Client: The target is a CdiI immunity protein domain-containing protein: MRHTLTDLARCLWGDEYGPTPACDAPWQHEESYFTELLTFAGPDEILAMLRTLCPHVVDGYLPVWVRNLAHRLLLLQCPDDPALLREAANSLYSHGPDWDDIAEELTGRADALEA

The starting antibody Fv, numbered sequentially along each chain, is: VH: QVQLVQSGAEVKKPGSSVKVSCKASGGRISNYDIGWVRQAPGQGLEWVGSVNPFTDTANYARKFQGRVTITADKSSNIAYMELTSLRFEDTAVYYCARLVFGESKEIRKPNGIILYVWGQGTTVTVSS VL: QSALTQPPSASGSPGQSVTISCTGTYNNLGPGNGVSWYQQHAGKVPKLMIFENSKRPSGVPDRFSGSKSGNTASLTVSGLQAEDEADYYCSSKEDNGIQAVFGGGTKLTVL

Predicted starting complex, target first:
């Protein structure tokens, strides 16, 4: 049975660290396996993970690199959705100034689509 | 680079209210979490609270709960902090700032509040 | 009473190094908490010097460095210059919600 991104991310970065009945397999703690699944995940699964595990900026479990990659892959699949563009931009602005140029570009794309 | 410009100095009587504005330029207020801190004369920095204009959620320091309201108006590009039932000890410079939430490498998730870009400050004097 | 403890003052001669400490608890300066440092010249607005324990924003000289070990963070100013005379505040996030906490400040004097 294939595990969801959300389930795997909980095992990697959730409050449940270490062997538990839900997270006792070695591969559940391998970032490379998670990254492989994320790479080919559809938009609905990526968005479900983001909204389940990061409902608020500082209350989430996901590392910043995971959020950035997830938003990038989501937008590659949904390039003309202004709401998703703005959600990704807000996440980038919140998690570090190093991404501001990218976030500004996404905001500009969203503005153009809604004009 | 976003810049934050605050409203001018205020002189208020005890028991009244003050509403300080923080206007963003070079960026949209809806893109940023906006935090507020204050500094009484000769004293250190003190957290007041914050707002996330994208989600319309605000958080307040326990000391100010019930007396402070922090909002943002996306159409005017202005954030506001309103403090009611003013006391003499509320005399301070009030600053707004763009917040960034840093990451803890040890727990590998966002867990830090950074006041990255600051407004110039607004002096509020409570005097009878 | 400040949630983070800083010495009230520090001093050094030009060209020397000065380290300012910031001590907290596990819940506000432990492994899960990043520290930031702000410089404030007299009568001026604070300026971010260090974030995420050791990162410098653009425009901050590399003679400012930060570290954290256990529940204690440190700001080191090397090659001390007259313009480094200012108040320095450490800051972190409290584990409960979106609340920043600050140290009481350290006045750095350049002799």
């Amino acid at each position: 049975m294939r595990h969801t991104l959300t389930d795997l991310a909980r095992c990697l970065w959730g409050d449940e660290y270490g062997p538990t009945p839900a997270c006792d397999a070695p591969w559940q703690h391998e970032e490379s396996y998670f990254t492989e699944l994320l790479t080919f995940a559809g938009p609905d699964e990526i968005l479900a993970m983001l909204r389940t595990l990061c409902p608020h900026v500082v209350d989430g479990y996901l590392p910043v690199w995971v959020r950035n990659l997830a938003h990038r892959l989501l937008l590659l699949q949904c390039p003309d959705d202004p709401a998703l563009l703005r959600e990704a931009a807000n996440s980038l602005y919140s998690h570090g100034p190093d991404w501001d140029d990218i976030a500004e570009e996404l905001t500009g794309r969203a503005d153009a689509l809604e004009a | 680079q976003v810049q934050l410009v605050q409203s001018g100095a205020e002189v208020k009587k005890p028991g009244s209210s003050v509403k300080v504005s923080c206007k963003a330029s070079g960026g949209r207020i809806s893109n940023y979490d906006i935090g507020w801190v204050r500094q009484a004369p000769g004293q250190g920095l003190e957290w007041v609270g914050s707002v996330n204009p994208f989600t319309d959620t605000a958080n307040y320091a326990r000391k100010f709960q019930g007396r402070v309201t922090i909002t943002a108006d996306k159409s005017s590009n202005i954030a506001y902090m309103e403090l009611t039932s003013l006391r003499f000890e509320d005399t301070a410079v009030y600053y707004c700032a763009r917040l960034v939430f840093g990451e803890s490498k040890e727990i590998r998730k966002p867990n830090g509040i950074i006041l990255y870009v600051w407004g110039q400050g607004t002096t509020v004097t409570v005097s009878s | 009473q400040s949630a983070l403890t800083q010495p009230p003052s520090a001093s050094g001669s030009p060209g020397q190094s000065v380290t300012i400490s910031c001590t907290g608890t596990y819940n506000n300066l432990g492994p899960g908490n990043g520290v930031s440092w702000y410089q404030q010249h007299a009568g001026k607005v604070p300026k971010l010097m260090i974030f995420e324990n050791s990162k410098r924003p653009s425009g901050v000289p590399d003679r400012f460095s930060g570290s954290k070990s256990g529940n204690t963070a440190s700001l080191t100013v090397s090659g001390l210059q007259a313009e480094d005379e200012a108040d320095y505040y450490c800051s972190s996030k409290e584990d409960n919600g979106i609340q920043a906490v600050f140290g009481g400040g350290t006045k750095l004097t350049v002799l």

Consultant: All structures and binding effects here are predicted, not measured.

Client: How does heavy-chain N31G+F54Y+P110L fare?

Consultant: Asn31 touches target Tyr93, Phe54 covers target Arg86, Glu87 and Asn90, and Pro110 grazes target Val57, Val58 and Arg67. The mutant ranks lower than the start. Gly31's backbone bonds to target Asn90 and Leu110 meets target Val58 and His95, but Tyr54 loses target Arg86. No single mutation can be blamed.

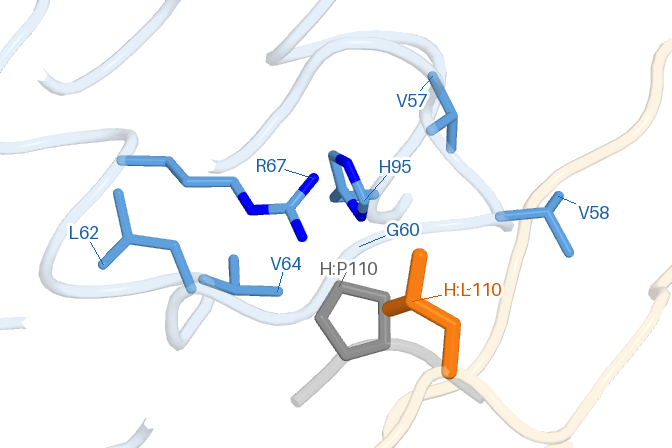
Heavy-chain P110L near target Val58 and His95, with the old side chain gray, the new one orange and target residues blue. These views use one predicted model apiece and draw its polar contacts as dashes; only those that persist from model to model count as bonds in the text.

Client: And heavy-chain S30E?

Consultant: Ser30 brushes target Asn90. The ranking hardly moves. Glutamate only skims target Arg86 and Asn90, probably too loosely for its charge to help.

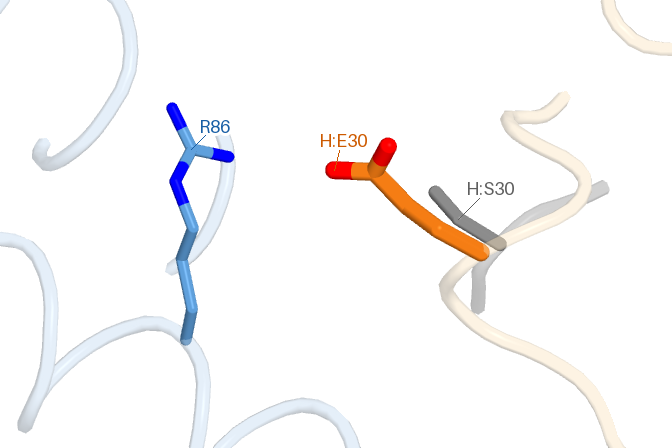
Heavy-chain S30E with target Arg86.

Client: What about heavy-chain F101L?

Consultant: Phe101 lies against target Val57, Val58 and Ser94, sharing a backbone hydrogen bond with that serine. This ranks lower. Leucine keeps the bond but packs only against target Val58, suggesting the ring fills this patch better.

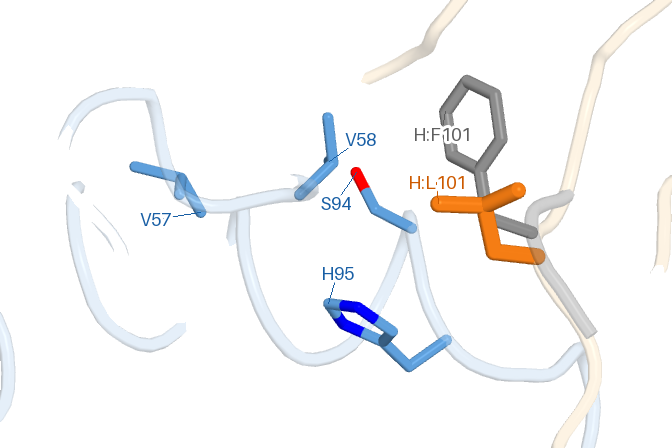
Heavy-chain F101L with target Val57, Val58 and Ser94.

Client: Heavy-chain R98Q+F101V with light-chain F51N?

Consultant: Arg98 forms a salt bridge with target Asp100 and bonds to target Tyr93's backbone. Phe101 occupies the patch just described, and light-chain Phe51 rests on target Pro97. The mutant ranks far lower. Gln98 loses both interactions, Asn51 has no stable contact, and Val101 meets target Val58 and His95. Lost charge pairing and aromatic packing probably add up.

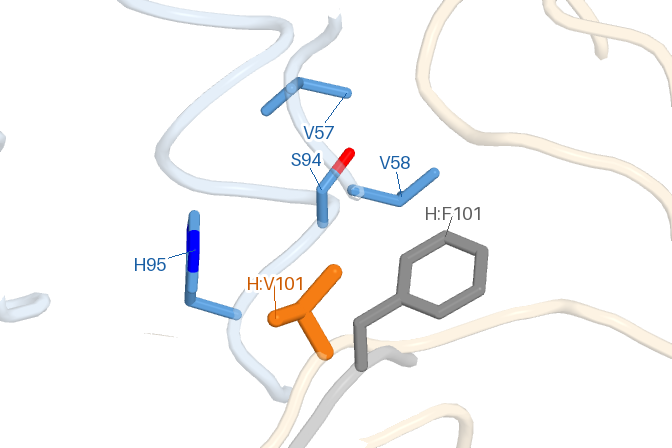
Heavy-chain F101V with target Val58, Ser94 and His95.

Client: What happens with heavy-chain R28E+N31D+Y116W?

Consultant: Arg28 pairs with target Asp111, though near positive target Arg86. Asn31 touches target Tyr93, and Tyr116 target Pro97. This ranks far lower too. Asp31 and Trp116 keep those partners while Glu28 disengages, making the broken salt bridge a plausible cause.

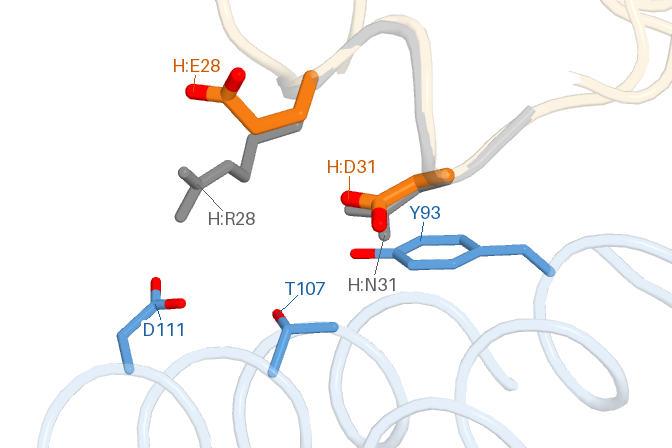
Heavy-chain R28E+N31D with target Tyr93 and Asp111.

Client: And heavy-chain D33N?

Consultant: Asp33 only just reaches target Ser94. The mutant ranks higher and becomes the running best. Asn33 hydrogen-bonds to that serine; a neutral amide may suit this largely uncharged patch better than a carboxylate. Heavy-chain Phe54, Thr57 and Val100 gain contacts with target Val57, His56 and His95 respectively, although some other packing against target Val57 and Val58 goes.

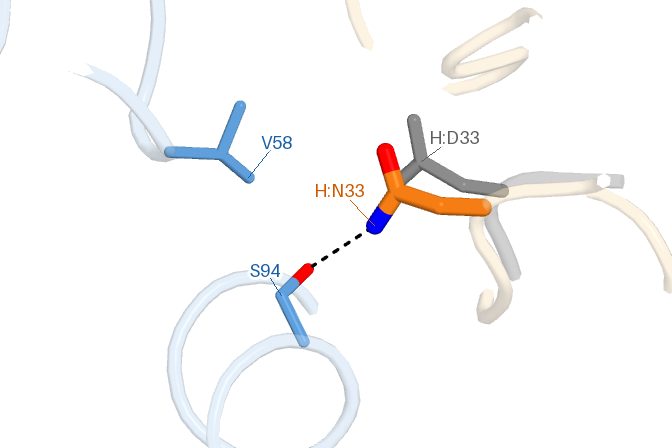
Heavy-chain D33N with target Val58 and Ser94.

Client: Keeping D33N, what does heavy-chain F54M do?

Consultant: Phe54 now spans target Val57, Arg86, Glu87 and Asn90. The mutant ranks about level, so phenylalanine stays. Methionine retains the helix contacts at target Arg86, Glu87 and Asn90, suggesting nonpolar bulk suffices without a ring.

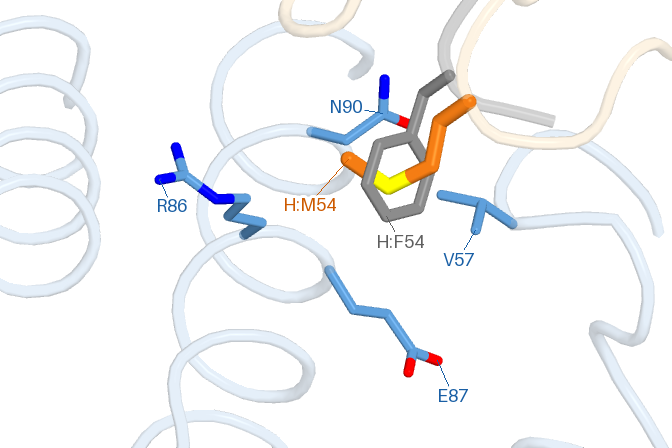
Heavy-chain F54M with target Val57, Arg86, Glu87 and Asn90.

Client: Heavy-chain K109R with light-chain Y26L+D95S?

Consultant: Lys109 touches target Trp13 and Glu16 and bonds to target Asp15's backbone. Light-chain Tyr26 meets target Tyr17, and light-chain Asp95 abuts like-charged target Glu16. The result ranks lower. Arg109 lies against target Tyr61 instead, and both light-chain positions disengage. Losing this edge of the interface may outweigh any relief from repulsion.

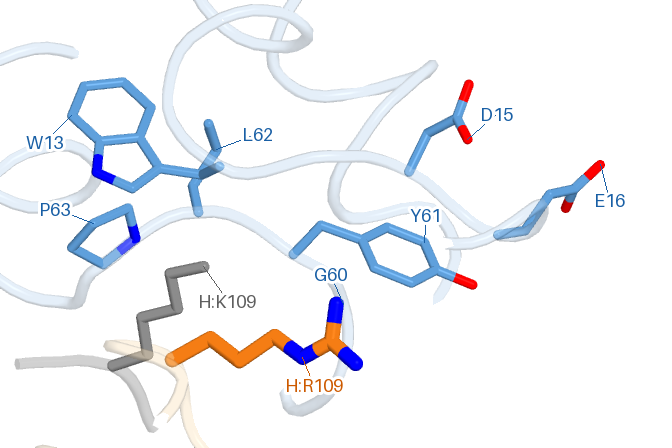
Heavy-chain K109R with target Trp13, Asp15, Glu16 and Tyr61.

Client: How about heavy-chain N31D+T55Q+F101Y?

Consultant: Asn31 contacts target Tyr93, Thr55 target His56, and Phe101 target Val58 and Ser94. It ranks lower. Gln55 adds hydrogen bonds to the backbone of target Pro55 and Val57, but the antibody shifts and heavy-chain Lys109 loses target Trp13 and Asp15. That rearrangement may cost more than the new bonds return.

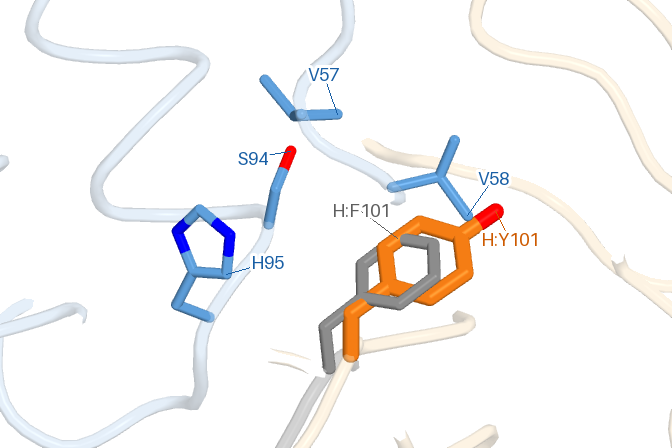
Heavy-chain F101Y with target Val57, Val58 and Ser94.

Client: Heavy-chain F54T+V100N with light-chain P31L?

Consultant: Phe54 covers target Val57 and the Asn90 helix, Val100 sits against target His95 and Gly96, and light-chain Pro31 has no lasting contact. This mutant ranks far lower. The antibody cannot be placed reliably, so its new contacts are unknown. Making nonpolar contact residues polar is a possible reason.

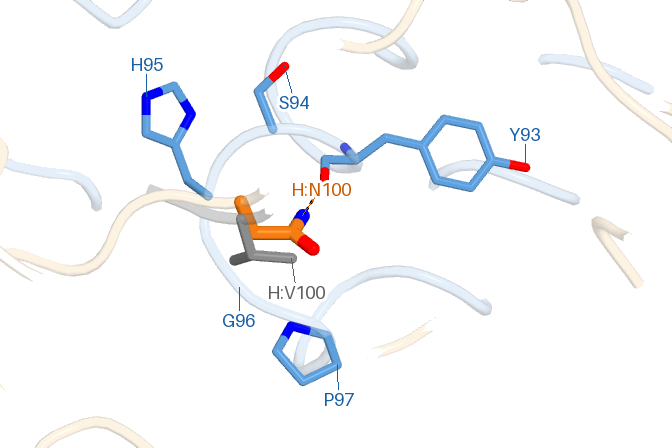
Heavy-chain V100N with target His95 and Gly96.

Client: And heavy-chain F54G+I107K with light-chain D95N?

Consultant: Phe54 has those same partners, Ile107 grazes target Glu16 and Tyr17, and light-chain Asp95 adjoins target Glu16. The combination ranks lower. Gly54 merely brushes target Asn90, Lys107 skims target Glu16, Asn95 loses contact, and the antibody shifts. Stripping the side chain from position 54 probably contributes.

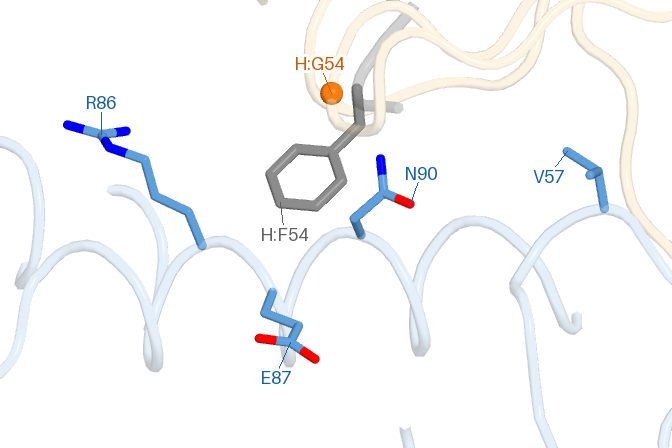
Heavy-chain F54G with target Val57, Arg86, Glu87 and Asn90.

Client: What of heavy-chain Y32F+F54Y+I107K?

Consultant: Tyr32 leans on target Tyr93, with Phe54 and Ile107 placed as before. This ranks lower. Phe32 keeps its partner and Tyr54 bonds to the backbone of target Ala83 and Glu87. However, Lys107 finds no stable partner and heavy-chain Lys109 loses target Trp13 and Asp15, which may outweigh those gains.

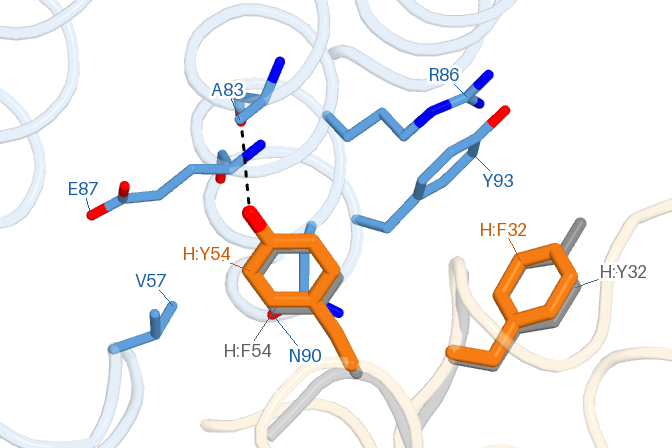
Heavy-chain Y32F+F54Y with target Ala83, Glu87 and Tyr93.

Client: Heavy-chain I107T+R108H+Y116L?

Consultant: Ile107 skims target Glu16 and Tyr17, Arg108 forms a salt bridge with target Glu31, and Tyr116 rests on target Pro97. Ranking higher, this becomes the running best. His108 gives up the bridge for packing against target Trp65 and a backbone-to-backbone bond with target Val64. Thr107 grazes target Pro63, and Leu116 keeps target Pro97. A snugger loop may explain the gain, though no mutation is tested alone.

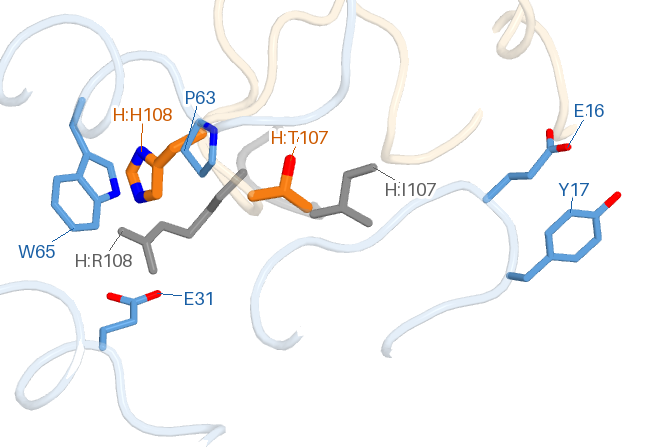
Heavy-chain I107T+R108H with target Glu31, Pro63 and Trp65.

Client: From there, heavy-chain F101Y+P110S+L116I?

Consultant: Phe101 contacts target Val58 and Ser94, Pro110 target Val64 and His95, and Leu116 target Pro97. The mutant ranks lower. Tyr101 keeps its backbone bond to target Ser94 but loses the packing there, Ser110 hydrogen-bonds to target Arg67 and His95, and Ile116 scarcely reaches target Pro97. The polar bonds apparently fail to replace close packing.

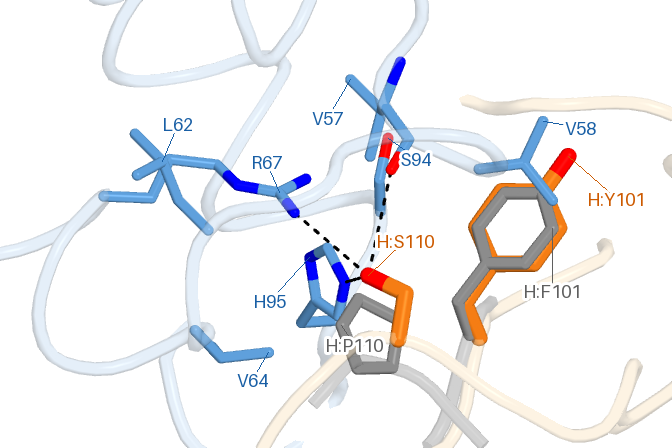
Heavy-chain F101Y+P110S with target Val58, Arg67, Ser94 and His95.

Client: What about heavy-chain S30R?

Consultant: Ser30's backbone now bonds to target Asn90. Arginine ranks lower. It sits near target Arg86, and heavy-chain positions 30, 31 and 52 lose their bonds to target Asn90. Repulsion between positive charges is the likely cause, consistent with glutamate being tolerated earlier.

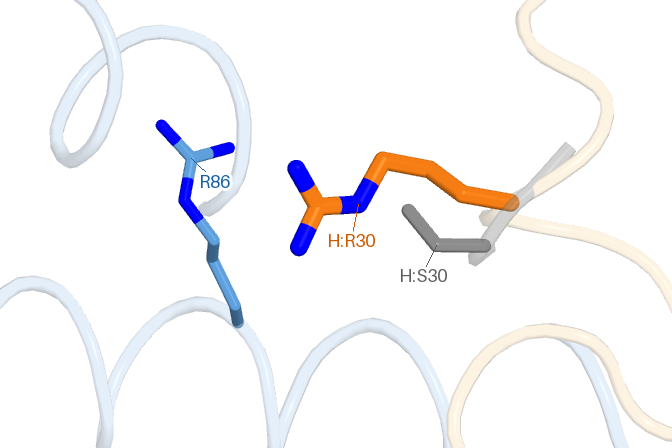
Heavy-chain S30R with target Arg86.

Client: And light-chain P57A?

Consultant: Pro57 makes no persistent contact with the target. The ranking is essentially unchanged, and proline stays. Alanine makes none either, which probably explains it.

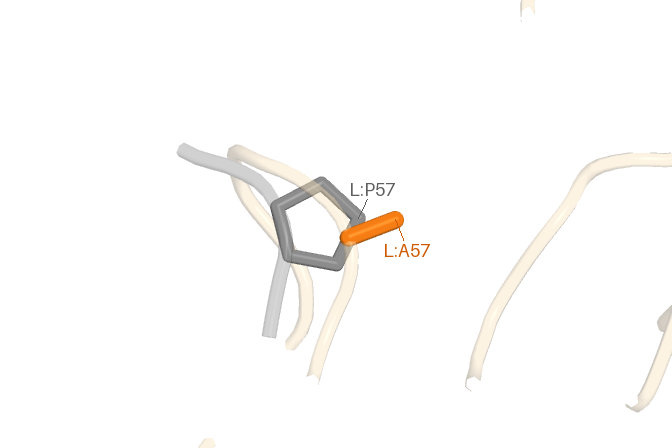
Light-chain P57A, with no target residue near enough to draw.

Client: Which design is best overall?

Consultant: The one carrying heavy-chain D33N+I107T+R108H+Y116L. It ranks far higher than the start, and its interface is predicted with confidence: VH: QVQLVQSGAEVKKPGSSVKVSCKASGGRISNYNIGWVRQAPGQGLEWVGSVNPFTDTANYARKFQGRVTITADKSSNIAYMELTSLRFEDTAVYYCARLVFGESKETHKPNGIILLVWGQGTTVTVSS VL: QSALTQPPSASGSPGQSVTISCTGTYNNLGPGNGVSWYQQHAGKVPKLMIFENSKRPSGVPDRFSGSKSGNTASLTVSGLQAEDEADYYCSSKEDNGIQAVFGGGTKLTVL

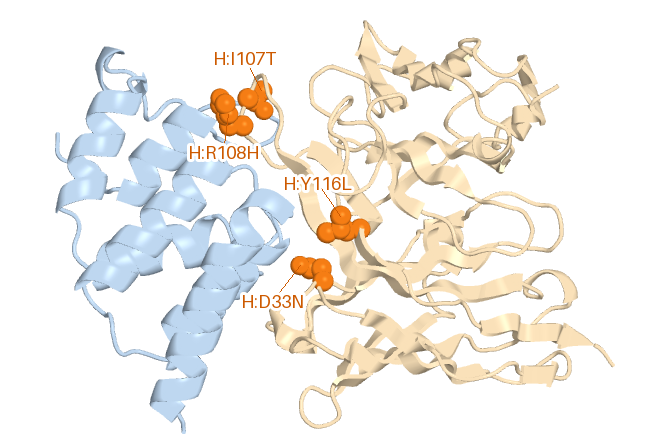
The final complex, with the target pale blue, the binder pale orange and side chains that differ from the start as orange spheres.

Client: So what does this target want from a binder?

Consultant: The predictions favor close packing supported by well-placed polar contacts, mostly from the heavy chain. There, they favor phenylalanine at 101 against target Val58 and Ser94, neutral asparagine at 33 bonding to that serine, and a bulky nonpolar residue, phenylalanine or methionine, at 54 against the target's Asn90 helix.

Combined mutations give less certain support for heavy-chain Arg28 and Arg98 facing target Asp111 and Asp100, heavy-chain His108 against target Trp65, and keeping heavy-chain Val100, Lys109 and Pro110. The same goes for heavy-chain Leu116 and light-chain Phe51 around target Pro97.

The predictions argue against arginine at heavy-chain 30, smaller side chains at heavy-chain 101 and, more tentatively, a tiny one at heavy-chain 54. Extra hydrogen bonds are no guarantee of better predicted binding when packing is lost elsewhere.